Tuning a minibinder against an Smr/MutS family protein

The surface this binder covers is mostly one helix and a neighbouring loop on an Smr/MutS family protein from candidate-phyla bacteria. Arginine and lysine side chains line the helix, with a glycine near one end and a proline just past the other. The binder is a helical protein of 93 residues. All the structures and outcomes here come from computation, and none has been measured.

Target sequence: MSRLKLDLHPIFNQGKSISQELGHVINEAIEKKIKLVEIIPGKGSGQLRRKVIKFLDQPHIKSKYHRIEIDEKNHGRIFVHFKF

Starting binder: SPEEKLYKLKEEIYEISLRSLGMIFALILEDYVFSEEVRERILALLEEQKERHERIFEENVDKLSPEELYQKYQDVEDKIDAYLEEFAKKNSQ

The two are predicted to dock like this:
Amino acid sequence: MSRLKLDLHPIFNQGKSISQELGHVINEAIEKKIKLVEIIPGKGSGQLRRKVIKFLDQPHIKSKYHRIEIDEKNHGRIFVHFKF
Amino acid sequence: SPEEKLYKLKEEIYEISLRSLGMIFALILEDYVFSEEVRERILALLEEQKERHERIFEENVDKLSPEELYQKYQDVEDKIDAYLEEFAKKNSQ
């Protein structure tokens, strides 16, 4: 099953907008009907994970996906699940 | 009404921003070990910033679009995050 991956570590290092890249990957998943987006916040970055959660909680973003899955044990990955 | 829907959207942005603010502080308190005195200072700052988040809503709800309000909270939270990280590095055990 195909998935999209977004690694936030390179984006943060390049000074790019995390919100813009998150918006782009969500829209790409919808356009290509990809059921899973994996967001990788990087090493030890609880604050990047927080920013992702806040972005995904916005009403207009929340309406675009089915559910999220948060790895609470390792400050790890966030999975966004879509239904088409 | 469209005005009621717009106001409720801004209220939700305020609420998610309050939760995000709380998470900023929770992560710092989880990631570092502080004396009781320093911990109390951090908790006092959290209460001060919650009051600021409320004032931002009250002062701007009629002036800003939902996107502008969201960005205003993001800018404030980014500054708080940076401050707390530097504070924690200097004041942790």

The binder's first helix runs from Leu9, beside the target's Pro59, to Leu27, beside its Gly46 and Gln47. Its third helix presents Tyr70, Gln74, Glu77, Asp78 and Asp81. Every replacement is in the binder, and each round is built on and compared with the current lead, initially the starting design.

Round 1 tries Glu77Arg, and the modelled interface deteriorates sharply. Glu77 forms salt bridges with the target's Arg50 and Lys54, whereas the variant has no reliable docked position. Arginine would bring positive charge to an already positive patch, a likely source of repulsion.

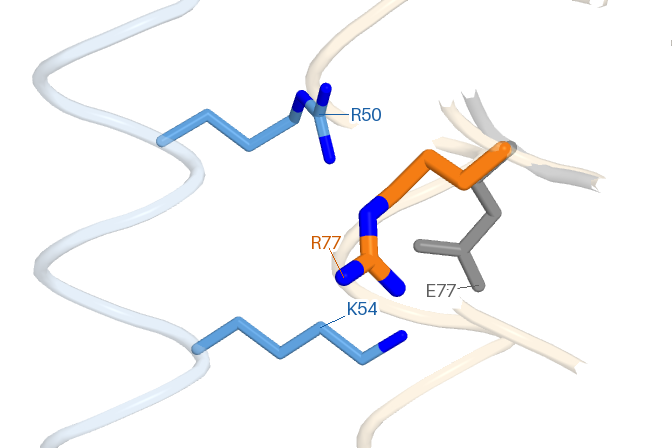
Glu77Arg overlaid on the earlier pose, with the old side chain gray, the new one orange and the target's Arg50 and Lys54 blue. These views use one predicted model apiece and draw its polar contacts as dashes; the text goes by what most predictions agree on, which may be fewer bonds.

With Glu77Val in round 2, the modelled interface again deteriorates badly, and no convincing complex emerges. Valine is neutral, so repulsion cannot be the whole story. The loss common to both variants is the carboxylate that pairs with the target's Arg50 and Lys54.

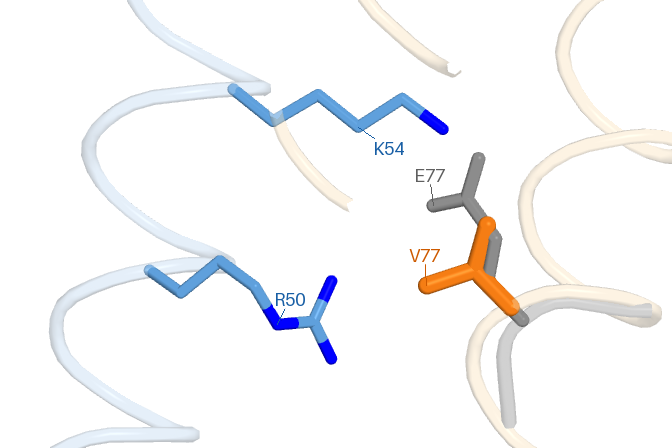
Glu77Val overlaid on the earlier pose, near the target's Arg50 and Lys54.

Round 3 combines Met23Glu+Gln74Asp, and the modelled interface improves. Gln74 hydrogen-bonded to the target's Lys54, while Asp74 forms salt bridges with Lys51 and Lys54. Glu23 rests against the target's Arg50, as methionine did. Elsewhere, binder Tyr70 gains a hydrogen bond to the target's Phe55 backbone, while Ser17 loses its bond to Lys54 and Asp81 its salt bridge to Arg50. Extra negative charge plausibly suits this surface, though neither replacement can be credited alone. This becomes the current lead.

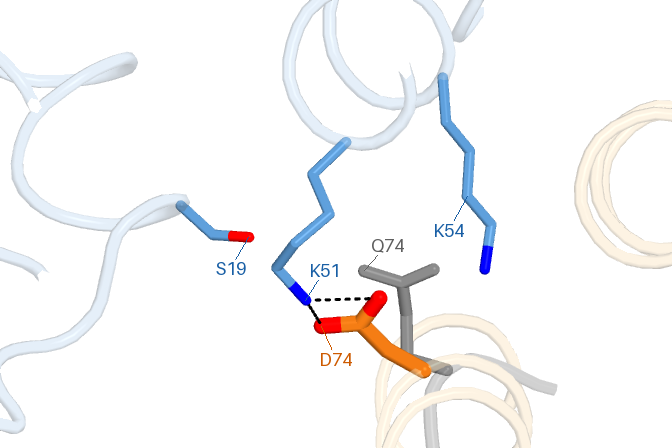
Gln74Asp with the target's Ser19, Lys51 and Lys54.

Ile16Thr follows in round 4, and the modelled interface deteriorates markedly. Isoleucine lies against the target's Asp57 and Gln58, but threonine touches Lys54 instead. The smaller, more polar side chain probably fills this spot less well.

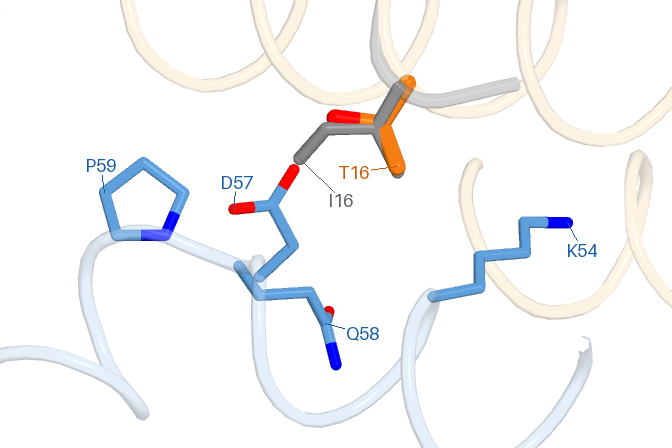
Ile16Thr with the target's Lys54, Asp57, Gln58 and Pro59.

In round 5, Glu23Asp+Tyr70Phe leaves the modelled interface about level, so the lead stays. Asp23 still meets the target's Arg50. Phe70 lacks the hydroxyl that bonded to the target's Phe55 backbone, but its ring sits against Lys54, Phe55 and Gln58. The ring may matter more than the hydrogen bond.

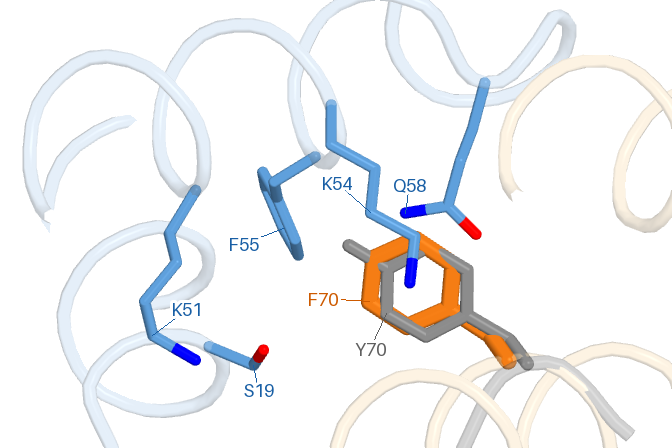
Tyr70Phe with the target's Ser19, Lys51, Lys54, Phe55 and Gln58.

Round 6 brings Ser17Trp+Ile24Lys, and the modelled interface deteriorates steeply. Tryptophan leans on the target's Lys54, which serine only grazed. Lys24 keeps isoleucine's contact with the target's Arg50 and makes a backbone hydrogen bond with Gln47, but puts its positive charge close to that arginine. Binder Tyr70 and Asp74 lose their hold on Lys54, and Asp81 its packing against Gln47. Repulsion, added bulk or both could be responsible.

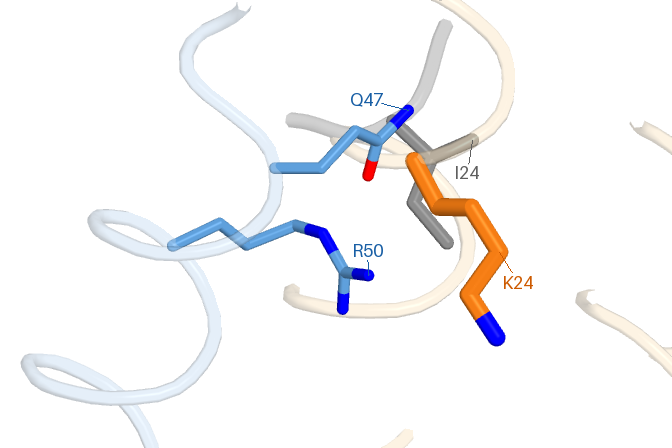
Ile24Lys with the target's Gln47 and Arg50.

Leu9Phe, in round 7, makes little difference to the modelled interface and is not kept. The larger ring preserves leucine's contact with the target's Pro59 and also reaches His60. Extra contact at this edge apparently adds little.

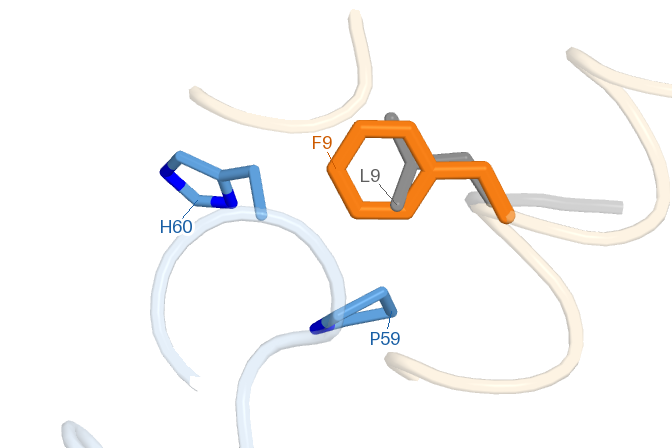
Leu9Phe with the target's Pro59 and His60.

Round 8 tests Ser20Gln, and the modelled interface deteriorates greatly. Serine hydrogen-bonds to the target's Arg50 and touches Lys54; glutamine keeps only the Lys54 contact. Binder Glu23 and Ile24 also part from Arg50, and Leu27 from Gly46. New contacts, including a restored salt bridge from binder Asp81 to Arg50, do not compensate. The longer side chain may crowd a spot that serine fits.

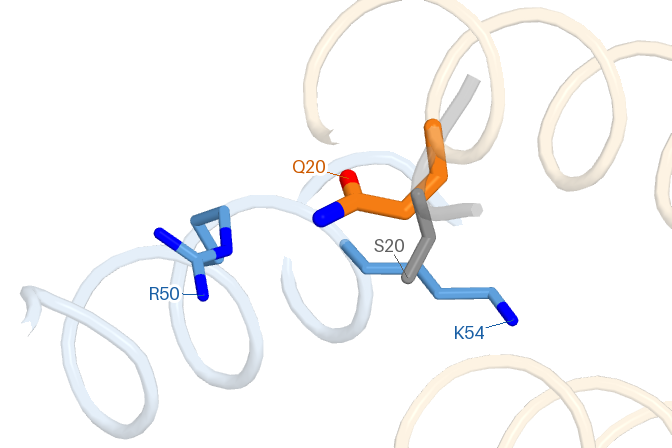
Ser20Gln with the target's Arg50 and Lys54.

Under Glu12Phe+Glu77Asp+Asp78Glu in round 9, the modelled interface deteriorates severely, with no dependable pose. In the lead, Glu12 touches the target's Pro59, Glu77 pairs with Arg50 and Lys54, and Asp78 pairs with Lys51. Positions 77 and 78 stay acidic, so their reach may matter as well as their charge, although the phenylalanine could also be to blame.

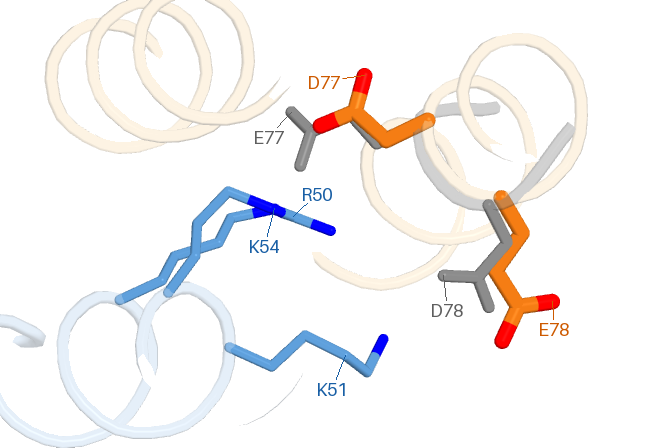
Glu77Asp+Asp78Glu overlaid on the earlier pose, near the target's Arg50, Lys51 and Lys54.

Round 10 makes the replacement Asp81Gln, and the modelled interface improves. Aspartate touched and hydrogen-bonded to the target's Gln47. Glutamine stays against Gln47 but bonds to Arg50 instead, perhaps helped by its extra length. Even beside an arginine, a neutral amide can outdo an acid. Gln81 joins the current lead.

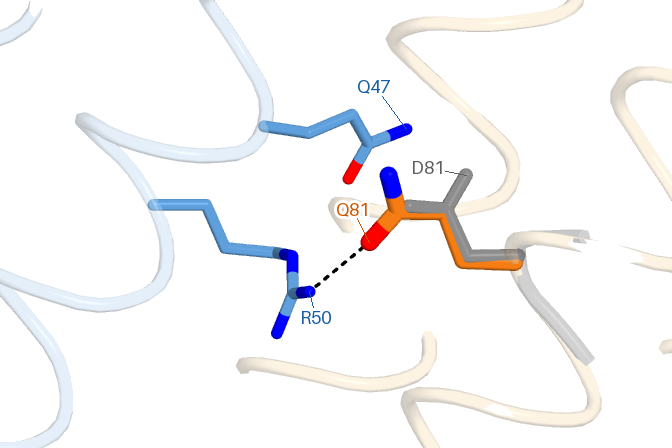
Asp81Gln with the target's Gln47 and Arg50.

Tyr70Glu+Gln81His comes in round 11, and the modelled interface deteriorates heavily. The variant finds no trustworthy placement. Glutamate removes the ring that covered the target's Lys54, Phe55 and Gln58, while histidine may not reproduce glutamine's bond to Arg50. Either loss could explain the result.

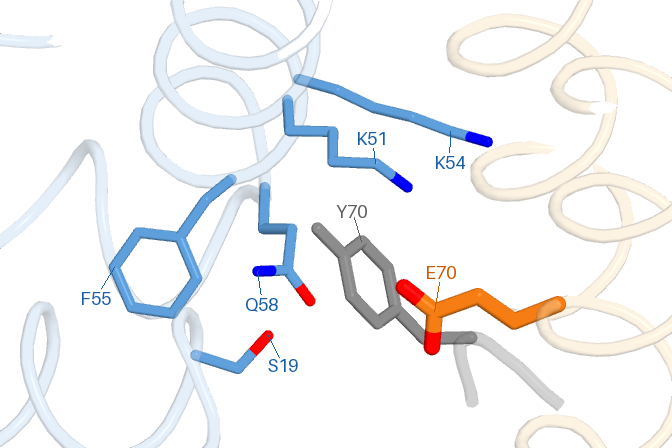
Tyr70Glu with the target's Ser19, Lys51, Lys54, Phe55 and Gln58.

Round 12 introduces Leu9Glu+Leu27Met+Asp62Gly, and the modelled interface holds roughly steady. Glu9 still touches the target's Pro59, and Met27 adds Arg50 to leucine's contacts with Gly46 and Gln47. Position 62, on the binder's second helix, has no lasting target contact either way. Binder Arg19 gains a salt bridge to the target's Asp57. These positions seem forgiving, and the lead is unchanged.

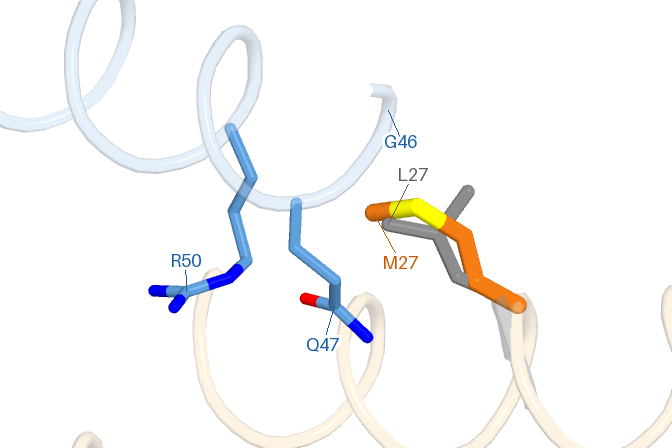
Leu27Met with the target's Gly46, Gln47 and Arg50.

With Ile16Asp+Tyr70Leu+Gln81Asn in round 13, the modelled interface deteriorates drastically and the binder cannot be placed with confidence. Asp16 would put an acid where isoleucine met the target's Lys54 and acidic Asp57. Leu70 lacks the ring that lay against Phe55, and Asn81 has less reach toward Arg50. Each is a plausible cost, but they cannot be separated.

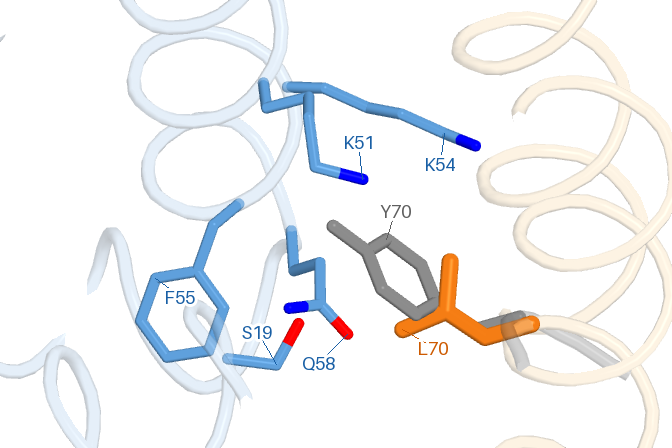
Tyr70Leu overlaid on the earlier pose, near the target's Ser19, Lys51, Lys54, Phe55 and Gln58.

Round 14 tries Glu23Tyr, and the modelled interface comes out much the same. Tyrosine keeps the contact with the target's Arg50, adds Ile53 and hydrogen-bonds to Arg49. The binder shifts, gaining salt bridges from Arg19 to the target's Asp57 and from Asp74 to Arg50. Meanwhile Leu9 leaves the target's Pro59, and the hydrogen bonds from Ser20 to Arg50 and Ile24 to Gln47 disappear. Gains and losses seem to cancel, and Glu23 stays.

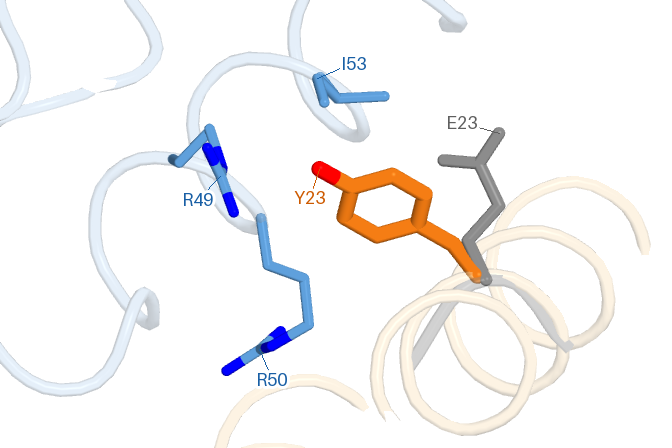
Glu23Tyr with the target's Arg49, Arg50 and Ile53, the old binder overlaid on the new pose.

In round 15, Lys5Ala+Glu12Lys+Gly22Lys improves the modelled interface. Lys12 touches the target's Pro59 as glutamate did, and binder positions 5 and 22 make no persistent contact before or after. The salt bridge from binder Arg19 to the target's Asp57 appears, but it also appeared in rounds 12 and 14 without a gain, so the contacts do not explain this result. Replacing glycine may steady the helix. All three replacements enter the current lead.

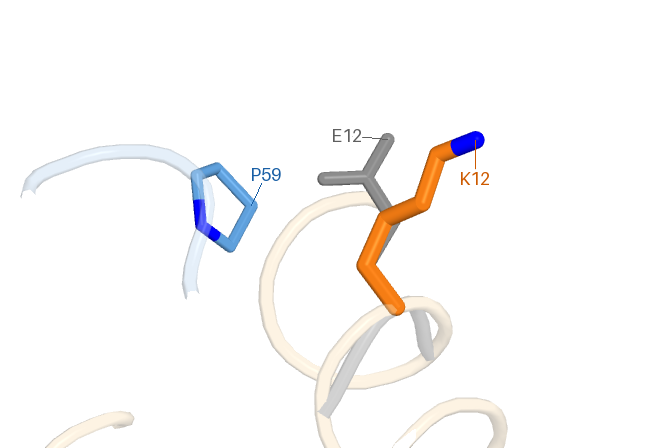
Glu12Lys with the target's Pro59.

Glu23Leu is tried in round 16, and the modelled interface deteriorates. Leucine settles against the target's Ile53 and gives up Arg50. Binder Asp74 and Asp78 gain contacts, but Leu9 and Lys12 leave the target's Pro59, and Ile24 loses its bond with Gln47. Methionine, glutamate, aspartate and tyrosine all touched Arg50 from here, so that contact may count for more than charge.

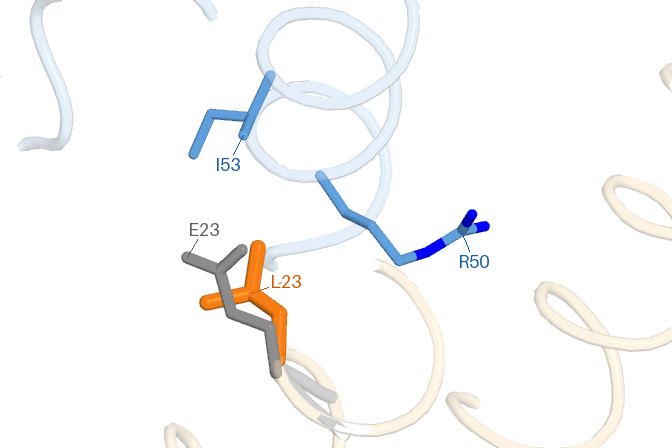
Glu23Leu with the target's Arg50 and Ile53, the old binder overlaid on the new pose.

Round 17 pairs Asp62Gly+Gln81Glu, and the modelled interface deteriorates. Glu81 turns glutamine's hydrogen bond with the target's Arg50 into a salt bridge and also bonds to Gln47. Yet binder Glu23 loses Arg50, Ile24 its bond with Gln47, and Leu27 its contact with Gly46. Gly62 makes no stable target contact and was tolerated in round 12, which points toward Glu81 without proving it.

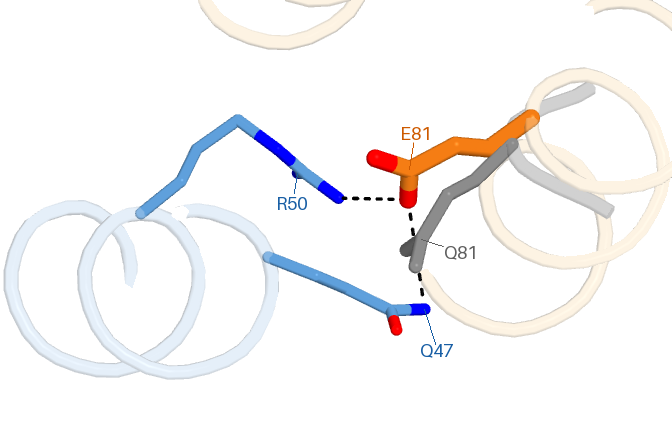
Gln81Glu with the target's Gln47 and Arg50.

Round 18 applies Glu23Met+Ile24Leu+Asp74Gly, and the modelled interface deteriorates sharply, leaving no credible pose. Glu23 and Ile24 both lay against the target's Arg50, and Asp74 paired with Lys54. The variant removes two acids, reshapes position 24 and puts flexible glycine into a helix, any of which might contribute.

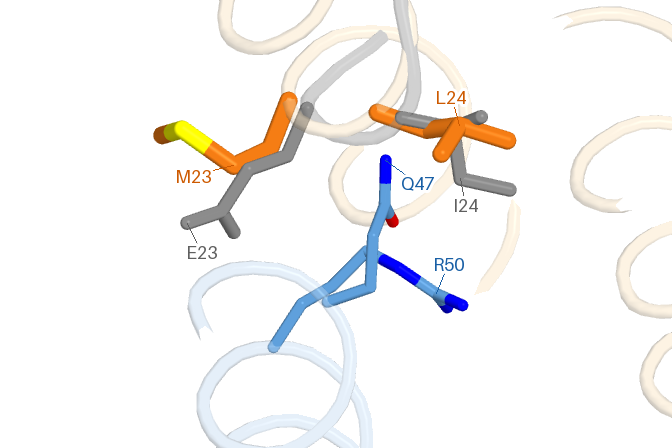
Glu23Met+Ile24Leu overlaid on the earlier pose, near the target's Gln47 and Arg50.

The best design overall is the lead from round 15, carrying Lys5Ala+Glu12Lys+Gly22Lys+Met23Glu+Gln74Asp+Asp81Gln. Its modelled interface is confidently predicted and greatly improved over the start.

Final binder: SPEEALYKLKEKIYEISLRSLKEIFALILEDYVFSEEVRERILALLEEQKERHERIFEENVDKLSPEELYQKYDDVEDKIQAYLEEFAKKNSQ

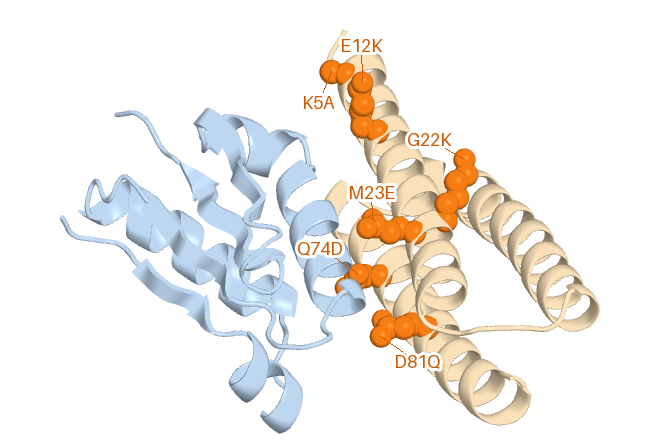
The final complex, with the target pale blue, the binder pale orange and side chains that differ from the start as orange spheres.

The predictions favor a binder organized around the target's Arg50, Lys51 and Lys54. On the binder's third helix, that means glutamate at 77, supported by aspartates at 74 and 78, with neutral glutamine at 81 and probably an aromatic ring at 70. On its first helix, they favor isoleucine at 16 against the target's Asp57 and Gln58, a small serine at 20, and side chains at 23 and 24 that stay against Arg50. Binder positions 9 and 27, at the edges, appear more flexible.

The predictions argue against giving up Glu77, shrinking Ile16, enlarging Ser20 or placing positive charge beside the target's Arg50. They also caution against adding acids indiscriminately, since a new salt bridge can come with the loss of neighbouring contacts.